# Substitutions in a minibinder against a metallophosphoesterase family protein

The target was a metallophosphoesterase family protein from Enterobacteriaceae, possibly a single domain of it.

Target sequence: MLIAQVSDIHAAPENDHLNRFDQVLIWLAHLQPDVLILTGDLTDGHWQEGYQQIADRLNQQSYPSLILPGNSDDRSQMRSIWGENKWVHDAHGEALHVSHDIGGILLIGLDSTIDNQDYGSVADHLEWLDKQL

Starting binder sequence: GRITVDKDGIRVTLDPGDLDDPDAMALVQEALRIARSGYRYFREVGVPADLTLDVLPAIRTIFLEINLNPN

Predicted complex (target, then binder):
């Protein structure tokens, strides 16, 4: 089983990072991963069109994708592009967690971008994780 | 780029410069060859026998990590 993880695209209108992401996707097309996980920092500067352009690229792939926000990301824009059903939310409804069963393995991704918030504490993440297992 | 092996699988980590390096693709293809053949890669890179016994069940899983902008 091949799990590909890509992080820190940091796409913005003024940079070439979407072209570099395209090079990675061409590379991954040779490998045919079972799942691609984007682990945060997809865009900079609240660039909503950047999220759409990443989503369009992911939709062209033959394998599923999972998406986690990073510190540079706008969670509201990510929700508008991928919809609420893309994630599993915490008790407060803000965290963008992922849970994915593939090949008898349960992949769990935690949204750490809210750990410093009133309801994104480590204790809340541990309780959520226990419910998933 | 680097390869690490543990009980969870084979982890291949690539830096931004690795994407332009043809040796980086060869590294990933070698890791895929190991996942398909199982045990053989660990013996070729000199992985200790006790570590190899602990990770044999997990060697079917490769984690390919690419950080495009690690700053």
């Amino acid at each position: 089983m091949l799990i590909a993880q890509v992080s820190d695209i940091h796409a913005a209108p003024e940079n070439d990072h979407l072209n570099r992401f395209d090079q990675v996707l061409i590379w991954l097309a040779h490998l045919q991963p079972d799942v691609l996980i984007l682990t945060g920092d997809l865009t900079d500067g609240h660039w909503q069109e950047g999220y759409q352009q990443i989503a369009d690229r992911l939709n062209q792939q033959s394998y599923p994708s999972l998406i986690l926000p990073g510190n540079s990301d706008d969670r509201s824009q990510m929700r508008s592009i991928w919809g609420e059903n893309k994630w599993v939310h915490d008790a407060h409804g803000e965290a963008l967690h992922v849970s994915h069963d593939i090949g008898g393995i349960l992949l769990i991704g935690l949204d750490s971008t809210i750990d410093n918030q009133d309801y994104g504490s480590v204790a809340d993440h541990l309780e959520w994780l226990d419910k998933q297992l | 780029g680097r390869i690490t092996v543990d009980k969870d699988g084979i982890r291949v980590t690539l830096d931004p410069g690795d994407l332009d390096d043809p040796d980086a693709m060869a590294l990933v293809q070698e890791a895929l060859r190991i996942a398909r053949s199982g045990y053989r890669y660990f013996r070729e890179v000199g992985v200790p026998a006790d570590l190899t016994l602990d990770v044999l069940p997990a060697i079917r899983t490769i984690f390919l990590e690419i950080n495009l902008n690690p700053n």

All structures and binding effects described here were computed, and none was measured.

## 1. p.Asn69Asp

Under p.Asn69Asp, the predicted affinity of the binder stayed about level, and the starting design was retained. In a binder loop, Asn69 had hydrogen-bonded to target His17 and to the backbone of target Asp8 and Ile9. Aspartate, which lacks the amide donor, kept only the backbone-to-backbone bond with Asp8 and rested against target His10. The amide's bonds thus appeared dispensable, or were offset by the new contact.

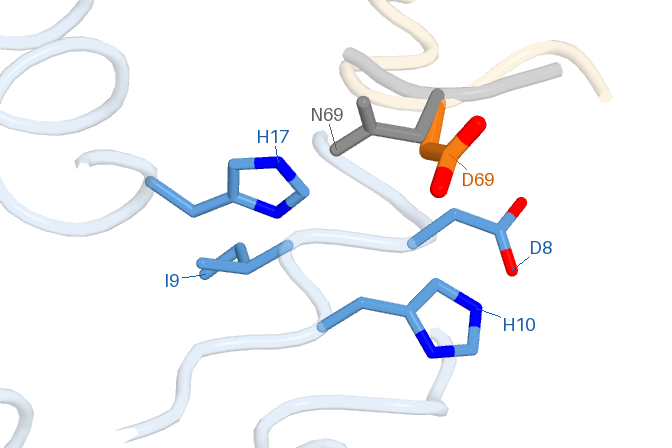
Position 69 under p.Asn69Asp beside target Asp8, Ile9, His10 and His17, with the old side chain gray, the new one orange and target residues blue. In every panel, a dashed line is a polar contact in that particular model; a bond that most other predictions lack is treated as absent in the text.

## 2. p.Leu14Val and p.Leu19Val

Together, p.Leu14Val and p.Leu19Val were predicted to impair binding and were discarded. Leu14, in a loop, had lain against target Trp27, while Leu19, in the first helix, had covered target Val24 and Trp27. The variant could not be placed reliably. Valine is shorter than leucine and may have fallen short of this hydrophobic helix face at either position.

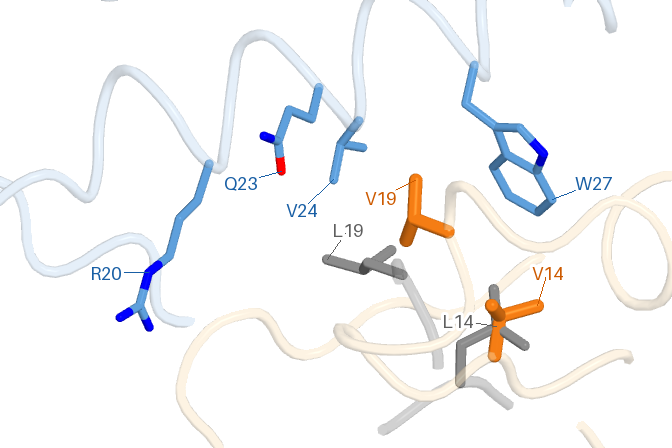
Substitutions p.Leu14Val and p.Leu19Val with target Arg20, Gln23, Val24 and Trp27.

## 3. p.Leu19Lys and p.Asn69Thr

The computed verdict on p.Leu19Lys with p.Asn69Thr was a loss of binding, and neither was kept. No dependable pose emerged. Lysine put a charge where leucine had met target Val24 and Trp27, and threonine removed the amide that had reached target His17. Since position 69 had tolerated aspartate, the lysine was the likelier cause, although it was not tested alone.

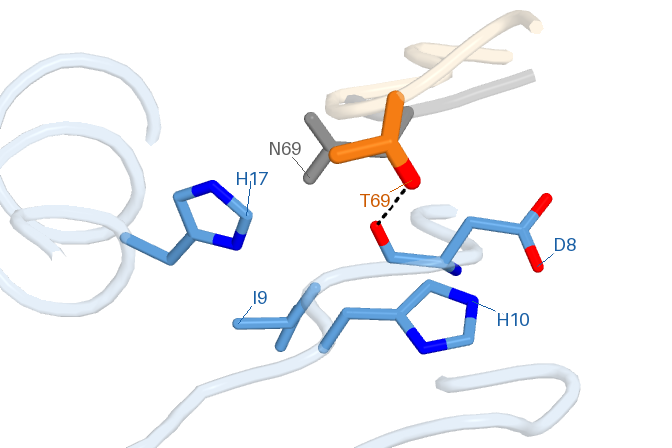
Substitution p.Asn69Thr with target Asp8, Ile9, His10 and His17.

## 4. p.Leu19Tyr and p.Asn69Ser

The variant carrying p.Leu19Tyr and p.Asn69Ser was predicted to bind less well and was dropped. Its position on the target was uncertain. Tyrosine may have been too bulky for leucine's place against target Val24 and Trp27, and serine too short for asparagine's hydrogen bonds. Valine, lysine and tyrosine at position 19 had all accompanied losses, suggesting that leucine suited this pose, but each came with a second substitution.

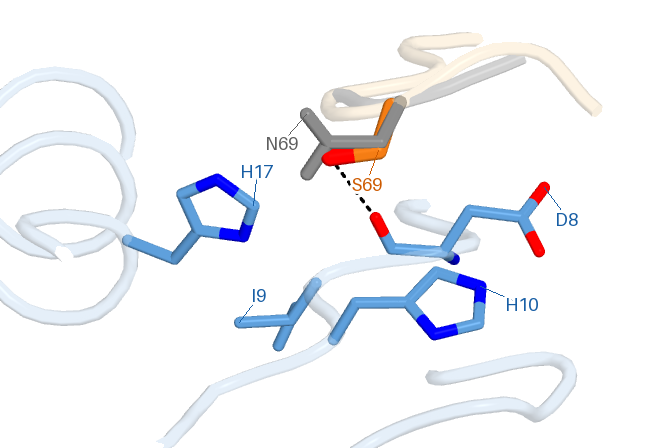
Substitution p.Asn69Ser with target Asp8, Ile9, His10 and His17.

## 5. p.Leu64Tyr and p.Leu68Arg

The pair p.Leu64Tyr and p.Leu68Arg was expected to weaken binding and was not adopted. Leu64, in the binder's fourth strand, had paired through its backbone with target Ile3 and Gln5. Leu68, just beyond that strand, had bonded to the backbone of target Ser7 and nestled among Ile9, Arg20 and Phe21. The modelled complex became unreliable, perhaps because tyrosine crowded the paired strands or arginine brought charge into a largely nonpolar site.

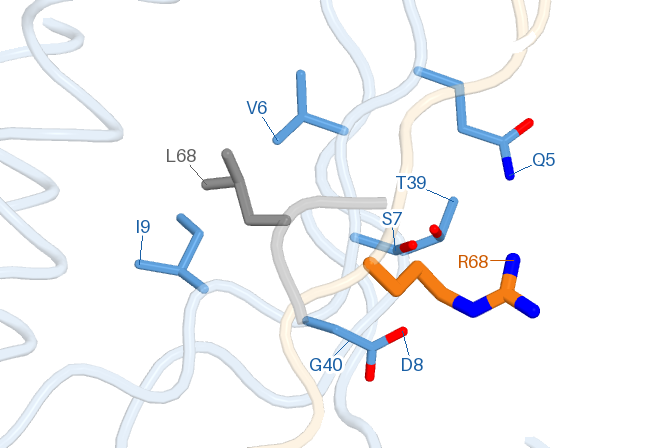
Substitution p.Leu68Arg, laid onto the earlier design's pose, with target Gln5 through Ile9, Thr39 and Gly40.

## 6. p.Ile66Gly

For p.Ile66Gly, the predicted outcome was a loss of affinity, so isoleucine stayed. Ile66 had joined the fourth strand to the backbone of target Gln5 and Ser7, with its side chain against target Val6 and Val24. No convincing pose was found with glycine. Removing the side chain presumably gave up that packing and made the strand more flexible.

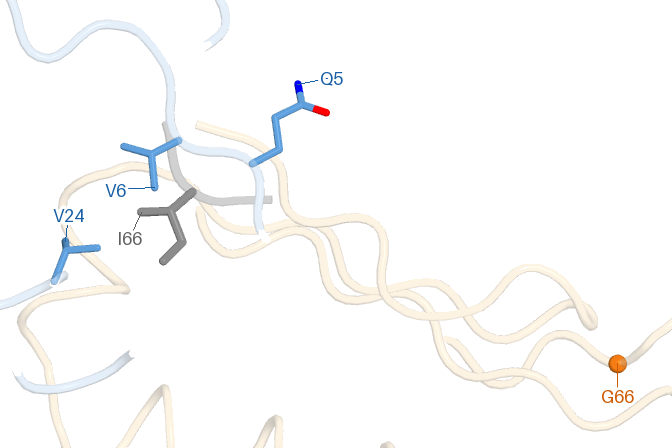
Substitution p.Ile66Gly, laid onto the earlier design's pose, with target Gln5, Val6 and Val24.

## 7. p.Leu64Lys

Under p.Leu64Lys, predicted affinity moved downward, and the substitution was rejected. Leu64 had made only backbone bonds, to target Ile3 and Gln5, which lysine could in principle also form. The variant had no trustworthy pose, so contacts did not explain the loss. Burying a charge near target Leu2, Leu28 and Leu31 was one plausible cost.

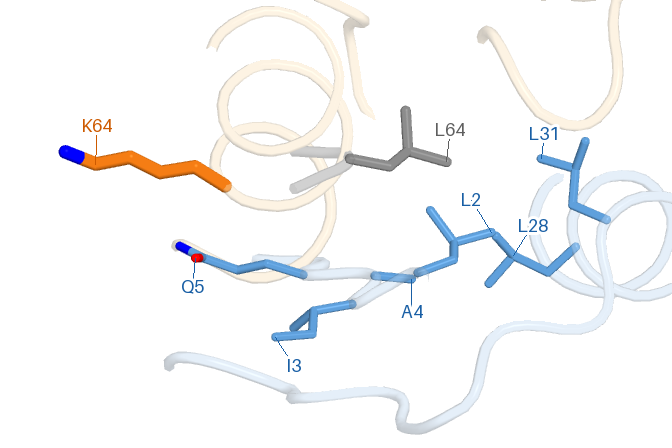
Substitution p.Leu64Lys, laid onto the earlier design's pose, with target Leu2 through Gln5, Leu28 and Leu31.

## 8. p.Leu64Ile

Substitution p.Leu64Ile made little difference to modelled binding, and the starting design remained the best design so far. Isoleucine matches leucine in size and hydrophobicity and is well suited to strands, which may explain the tolerance. The pose was uncertain, however, so continued pairing with target Ile3 and Gln5 could not be confirmed.

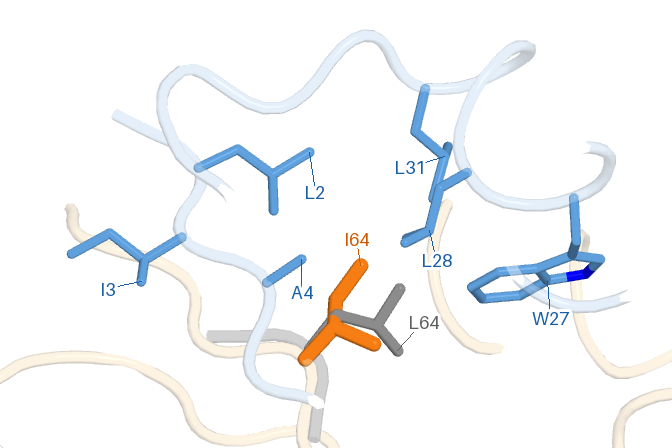
Substitution p.Leu64Ile with target Leu2, Ile3, Ala4, Trp27, Leu28 and Leu31.

## 9. p.Val28Phe and p.Arg60Leu

The computed call for p.Val28Phe with p.Arg60Leu was a gain in binding, and this variant became the best design so far. In the second helix, Val28 had contacted target Leu31, whereas phenylalanine only grazed target Trp27. Position 60, in the fourth strand, kept its backbone bond to target Met1.

The pose shifted. Binder Asp20 formed a salt bridge with target Arg20, binder Met25 made a backbone hydrogen bond to target Trp27, and binder Leu32 gained contact with that tryptophan as Leu19 lost it. The benefit may have come from this rearrangement and could not be assigned to either substitution.

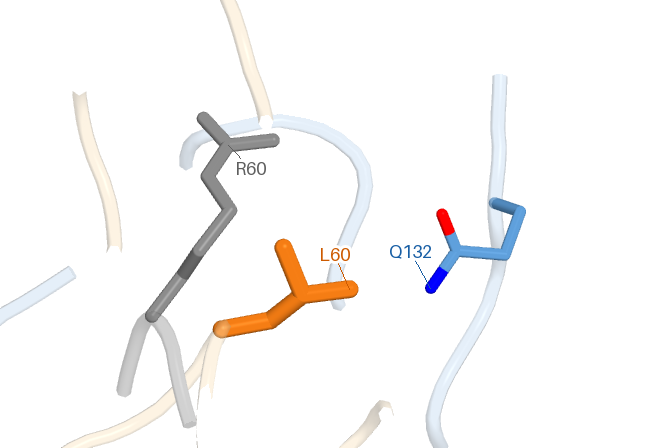
Substitution p.Arg60Leu with target Gln132.

## 10. p.Arg36Gln and p.Leu64Phe

The variant with p.Arg36Gln and p.Leu64Phe was predicted to bind far worse than the best design so far and was discarded. Arg36, in the second helix, had lain against target Leu2, bonded to the backbone of target Leu31 and Gln32, and formed a salt bridge with target Asp34. Leu64 by then touched target Ala4 and Trp27. No reliable pose remained. Glutamine could not supply the salt bridge, and a phenyl ring may have overfilled the leucine's site; either could have contributed.

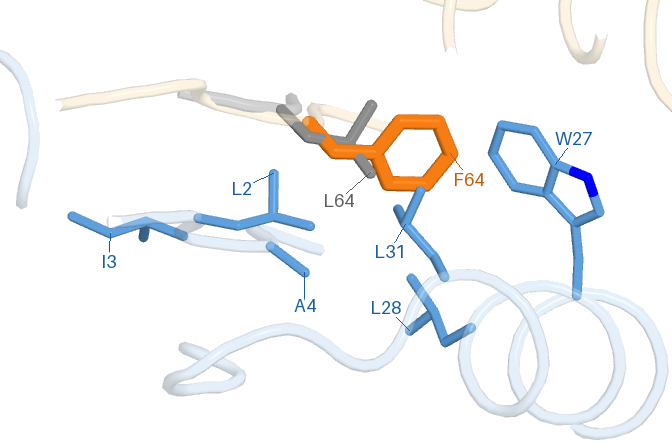
Substitution p.Leu64Phe with target Leu2, Ile3, Ala4, Trp27, Leu28 and Leu31.

## 11. p.Asp8Ile and p.Arg36Leu

Combined, p.Asp8Ile and p.Arg36Leu were expected to weaken binding, and neither was carried forward. Binder Asp8, in a loop, had no persistent target contact, and the variant's placement was doubtful. Leucine, like glutamine, lacked arginine's charge for pairing with target Asp34. Both losses were consistent with a role for Arg36 in this pose, although isoleucine might also have disturbed the binder's loop.

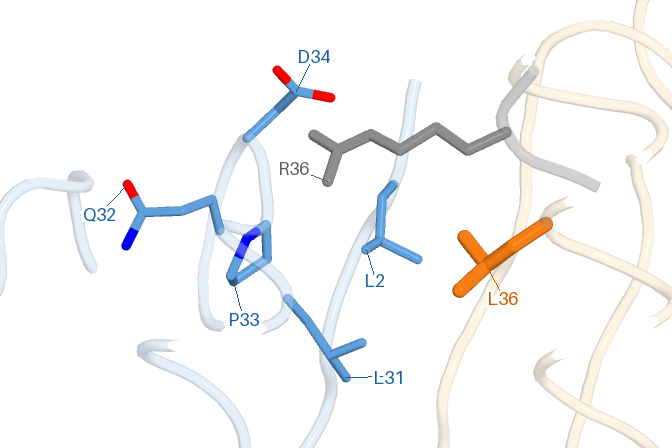
Substitution p.Arg36Leu with target Leu2, Leu31, Gln32, Pro33 and Asp34.

## 12. p.Glu65Asn and p.Asn69Asp

For p.Glu65Asn with p.Asn69Asp, the prediction was reduced affinity, and the pair was set aside. Glu65, in the fourth strand, had only brushed target Gln5, while Asn69 had kept its hydrogen bonds and also rested against target His17. The variant gave no credible pose. Asparagine's low strand propensity may have mattered, since p.Asn69Asp alone had been about neutral, though in the earlier pose.

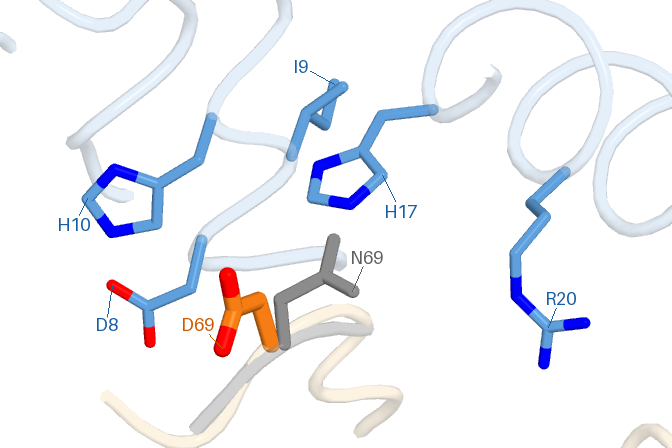
Substitution p.Asn69Asp with target Asp8, Ile9, His10, His17 and Arg20.

## 13. p.Tyr39Trp and p.Asn67His

Under p.Tyr39Trp and p.Asn67His, computed affinity hardly moved, and the best design so far stood. Neither aromatic residue at position 39, in the second helix, engaged the target steadily. At the end of the fourth strand, Asn67 had touched and hydrogen-bonded to target Asp8, whereas histidine bonded to target Ser7. One polar contact apparently substituted for another.

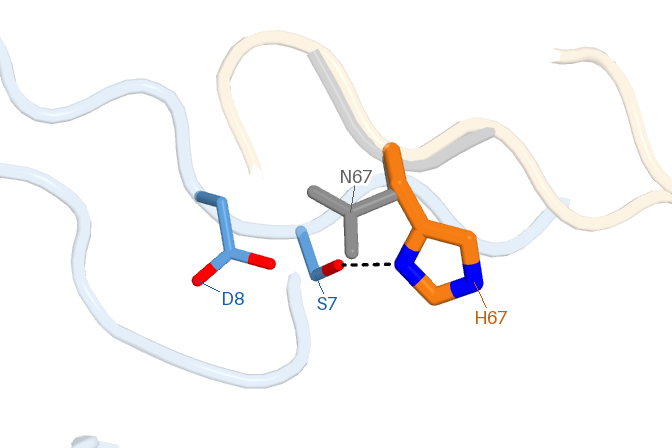
Substitution p.Asn67His with target Ser7 and Asp8.

## 14. p.Leu60Arg and p.Phe63Leu

Together, p.Leu60Arg and p.Phe63Leu were predicted to improve binding, and both entered the best design so far. The restored Arg60 kept the backbone bond to target Met1 and added a salt bridge with target Asp130 and a hydrogen bond to target Gln132, neither available to leucine's side chain. Leu63 lay against target Ile3 as phenylalanine had, and binder Thr61 gained contact with target Trp128. The new polar contacts offered a plausible explanation, but the two substitutions were not separated.

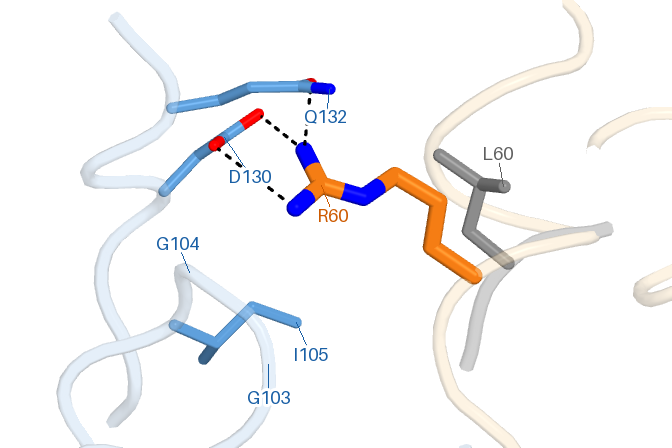
Substitution p.Leu60Arg with target Gly103, Gly104, Ile105, Asp130 and Gln132.

## 15. p.Tyr39Met

The modelled effect of p.Tyr39Met on binding was essentially nil, and tyrosine was retained. Neither side chain made a lasting target contact. Together with the tryptophan variant, this suggested that helix position 39 contributed little to the interface.

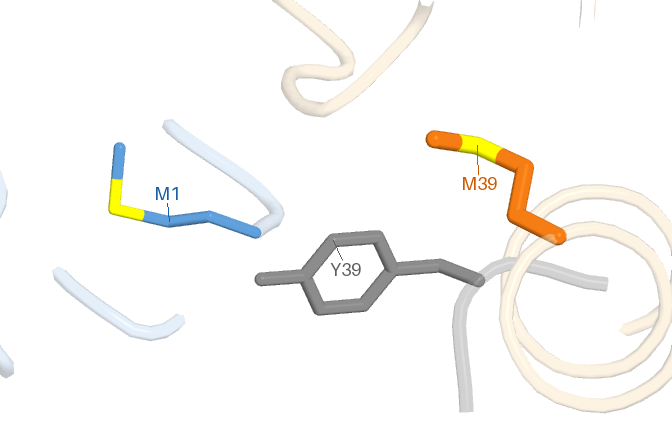
Substitution p.Tyr39Met with target Met1.

## 16. p.Ile59Thr

The p.Ile59Thr variant was predicted to bind far better and became the best design so far. Ile59, in the loop before the fourth strand, had no stable target contact, whereas threonine settled against target Ile105.

The pose shifted again. Binder Ile34 gained contacts with target Leu2, Trp27 and Leu31. Binder Leu14 left target Trp27, Leu19 left target Val24, and the salt bridge between binder Asp20 and target Arg20 disappeared. The smaller, more polar threonine may have favored an arrangement that seated the second helix better on the target's hydrophobic face. Its own contact seemed too modest to explain so large a gain.

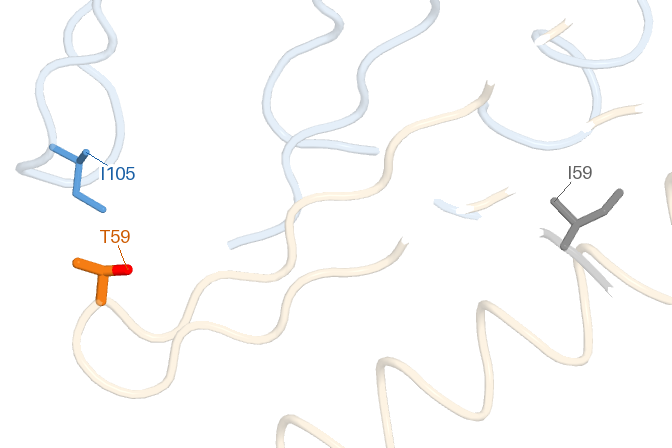
Substitution p.Ile59Thr with target Ile105, the old binder laid onto the new pose.

## 17. p.Leu64Gly and p.Leu68Val

The pair p.Leu64Gly and p.Leu68Val was expected to leave binding roughly as it was and was not adopted. Glycine kept the backbone pairing with target Ile3 and Gln5 but lost leucine's contact with target Trp27. Leu68 had touched target Val6, Phe21 and Val24 and paired with Ser7; valine instead met target Ile9 and made a backbone hydrogen bond to target Arg20.

Binder Tyr41 and Pro48 gained contacts with target Ile26 and Arg20, respectively, while binder Ile66 lost target Leu28. These exchanges may have balanced. The earlier losses involving position 64 thus more likely reflected added charge or bulk than a need for leucine.

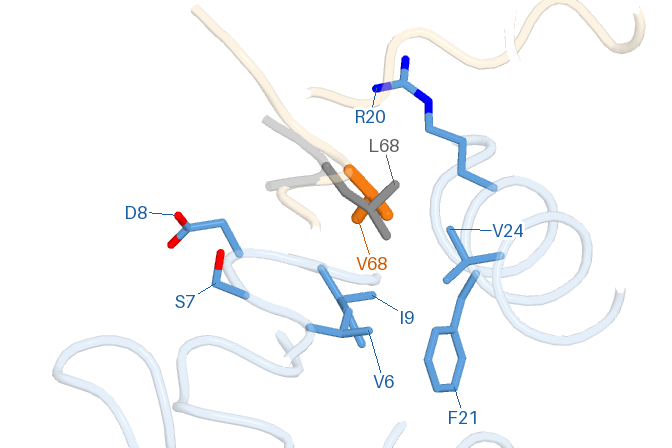
Substitution p.Leu68Val with target Val6 through Ile9, Arg20, Phe21 and Val24.

## 18. p.Leu51Phe and p.Ile66Gln

For p.Leu51Phe with p.Ile66Gln, the predicted outcome was little change in affinity, and neither was kept. In the third strand, phenylalanine preserved leucine's contact with target Trp27. Gln66 retained the backbone bonds to target Gln5 and Ser7 and the contact with Val24, but lost isoleucine's contacts with Val6, Trp27 and Leu28.

Binder Tyr41 reached target Ile26, Leu64 reached target Ala4, and Asn67 bonded to target Asp8, while binder Val45 left target Gln23. Unlike glycine, glutamine offered some packing at position 66, and the other changes may have compensated for the rest.

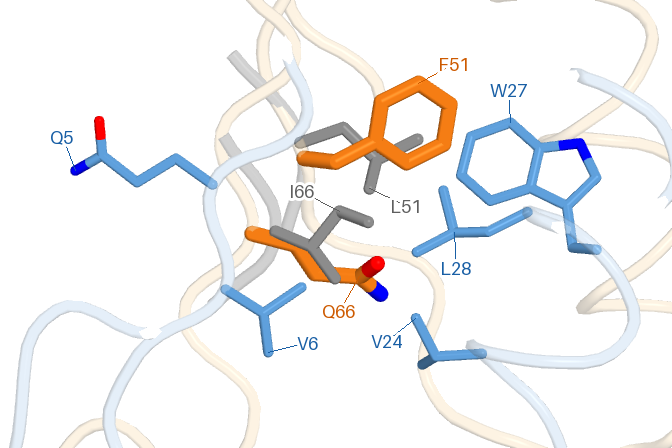
Substitutions p.Ile66Gln and p.Leu51Phe with target Gln5, Val6, Val24, Trp27 and Leu28.

## Final design

The best design overall came from trial 16 and carried p.Val28Phe, p.Ile59Thr and p.Phe63Leu, with position 60 restored to arginine. It was predicted to bind far better than the starting design, and its interface was modelled with confidence.

Final binder sequence: GRITVDKDGIRVTLDPGDLDDPDAMALFQEALRIARSGYRYFREVGVPADLTLDVLPATRTILLEINLNPN

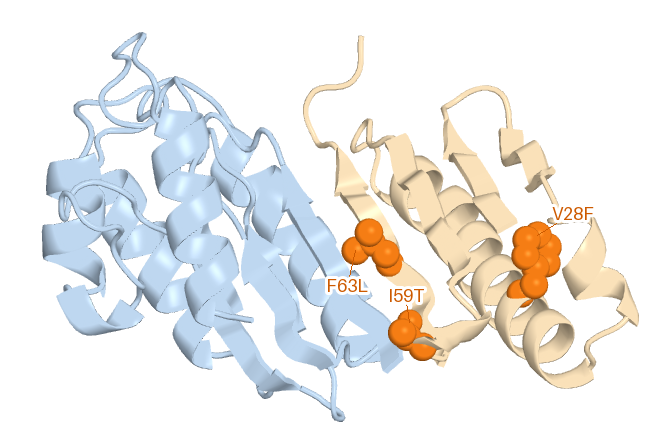
The whole final complex, with the target pale blue, the binder pale orange and the side chains that differ from the start as orange spheres.

## What the target wants from a binder

The predictions favored a binder strand paired with the target's N-terminal strand, through the backbones of binder Arg60, Ile62, Leu64, Ile66 and Leu68 and of target Met1, Ile3, Gln5 and Ser7. Aliphatic side chains suited this segment: binder Ile62 met target Leu2, Leu63 met target Ile3, and Ile66 and Leu68 covered target Val6 and Val24. Threonine at position 59, beside target Ile105, gave the clearest predicted gain from a single substitution.

They also favored hydrophobic cover for the target helix around Trp27, supplied by binder Ile34, Phe42, Leu51, Leu64 and Ile66. Hydroxyl-bearing residues complemented it, with binder Ser37 hydrogen-bonding to target Trp27 and Tyr41 to target Gln23. Binder Val45 and Val47 extended the contact toward target Gln23 and Arg20, while position 39 was permissive.

The predictions disfavored lysine at position 64 and glycine at 66. On evidence from paired substitutions only, they also argued against aromatic residues at 64, asparagine at 65 and arginine at 68. Replacing binder Leu14, Leu19 or Arg36 accompanied predicted losses in earlier poses, but those residues lay outside the final interface, so their value probably depended on how the binder sat.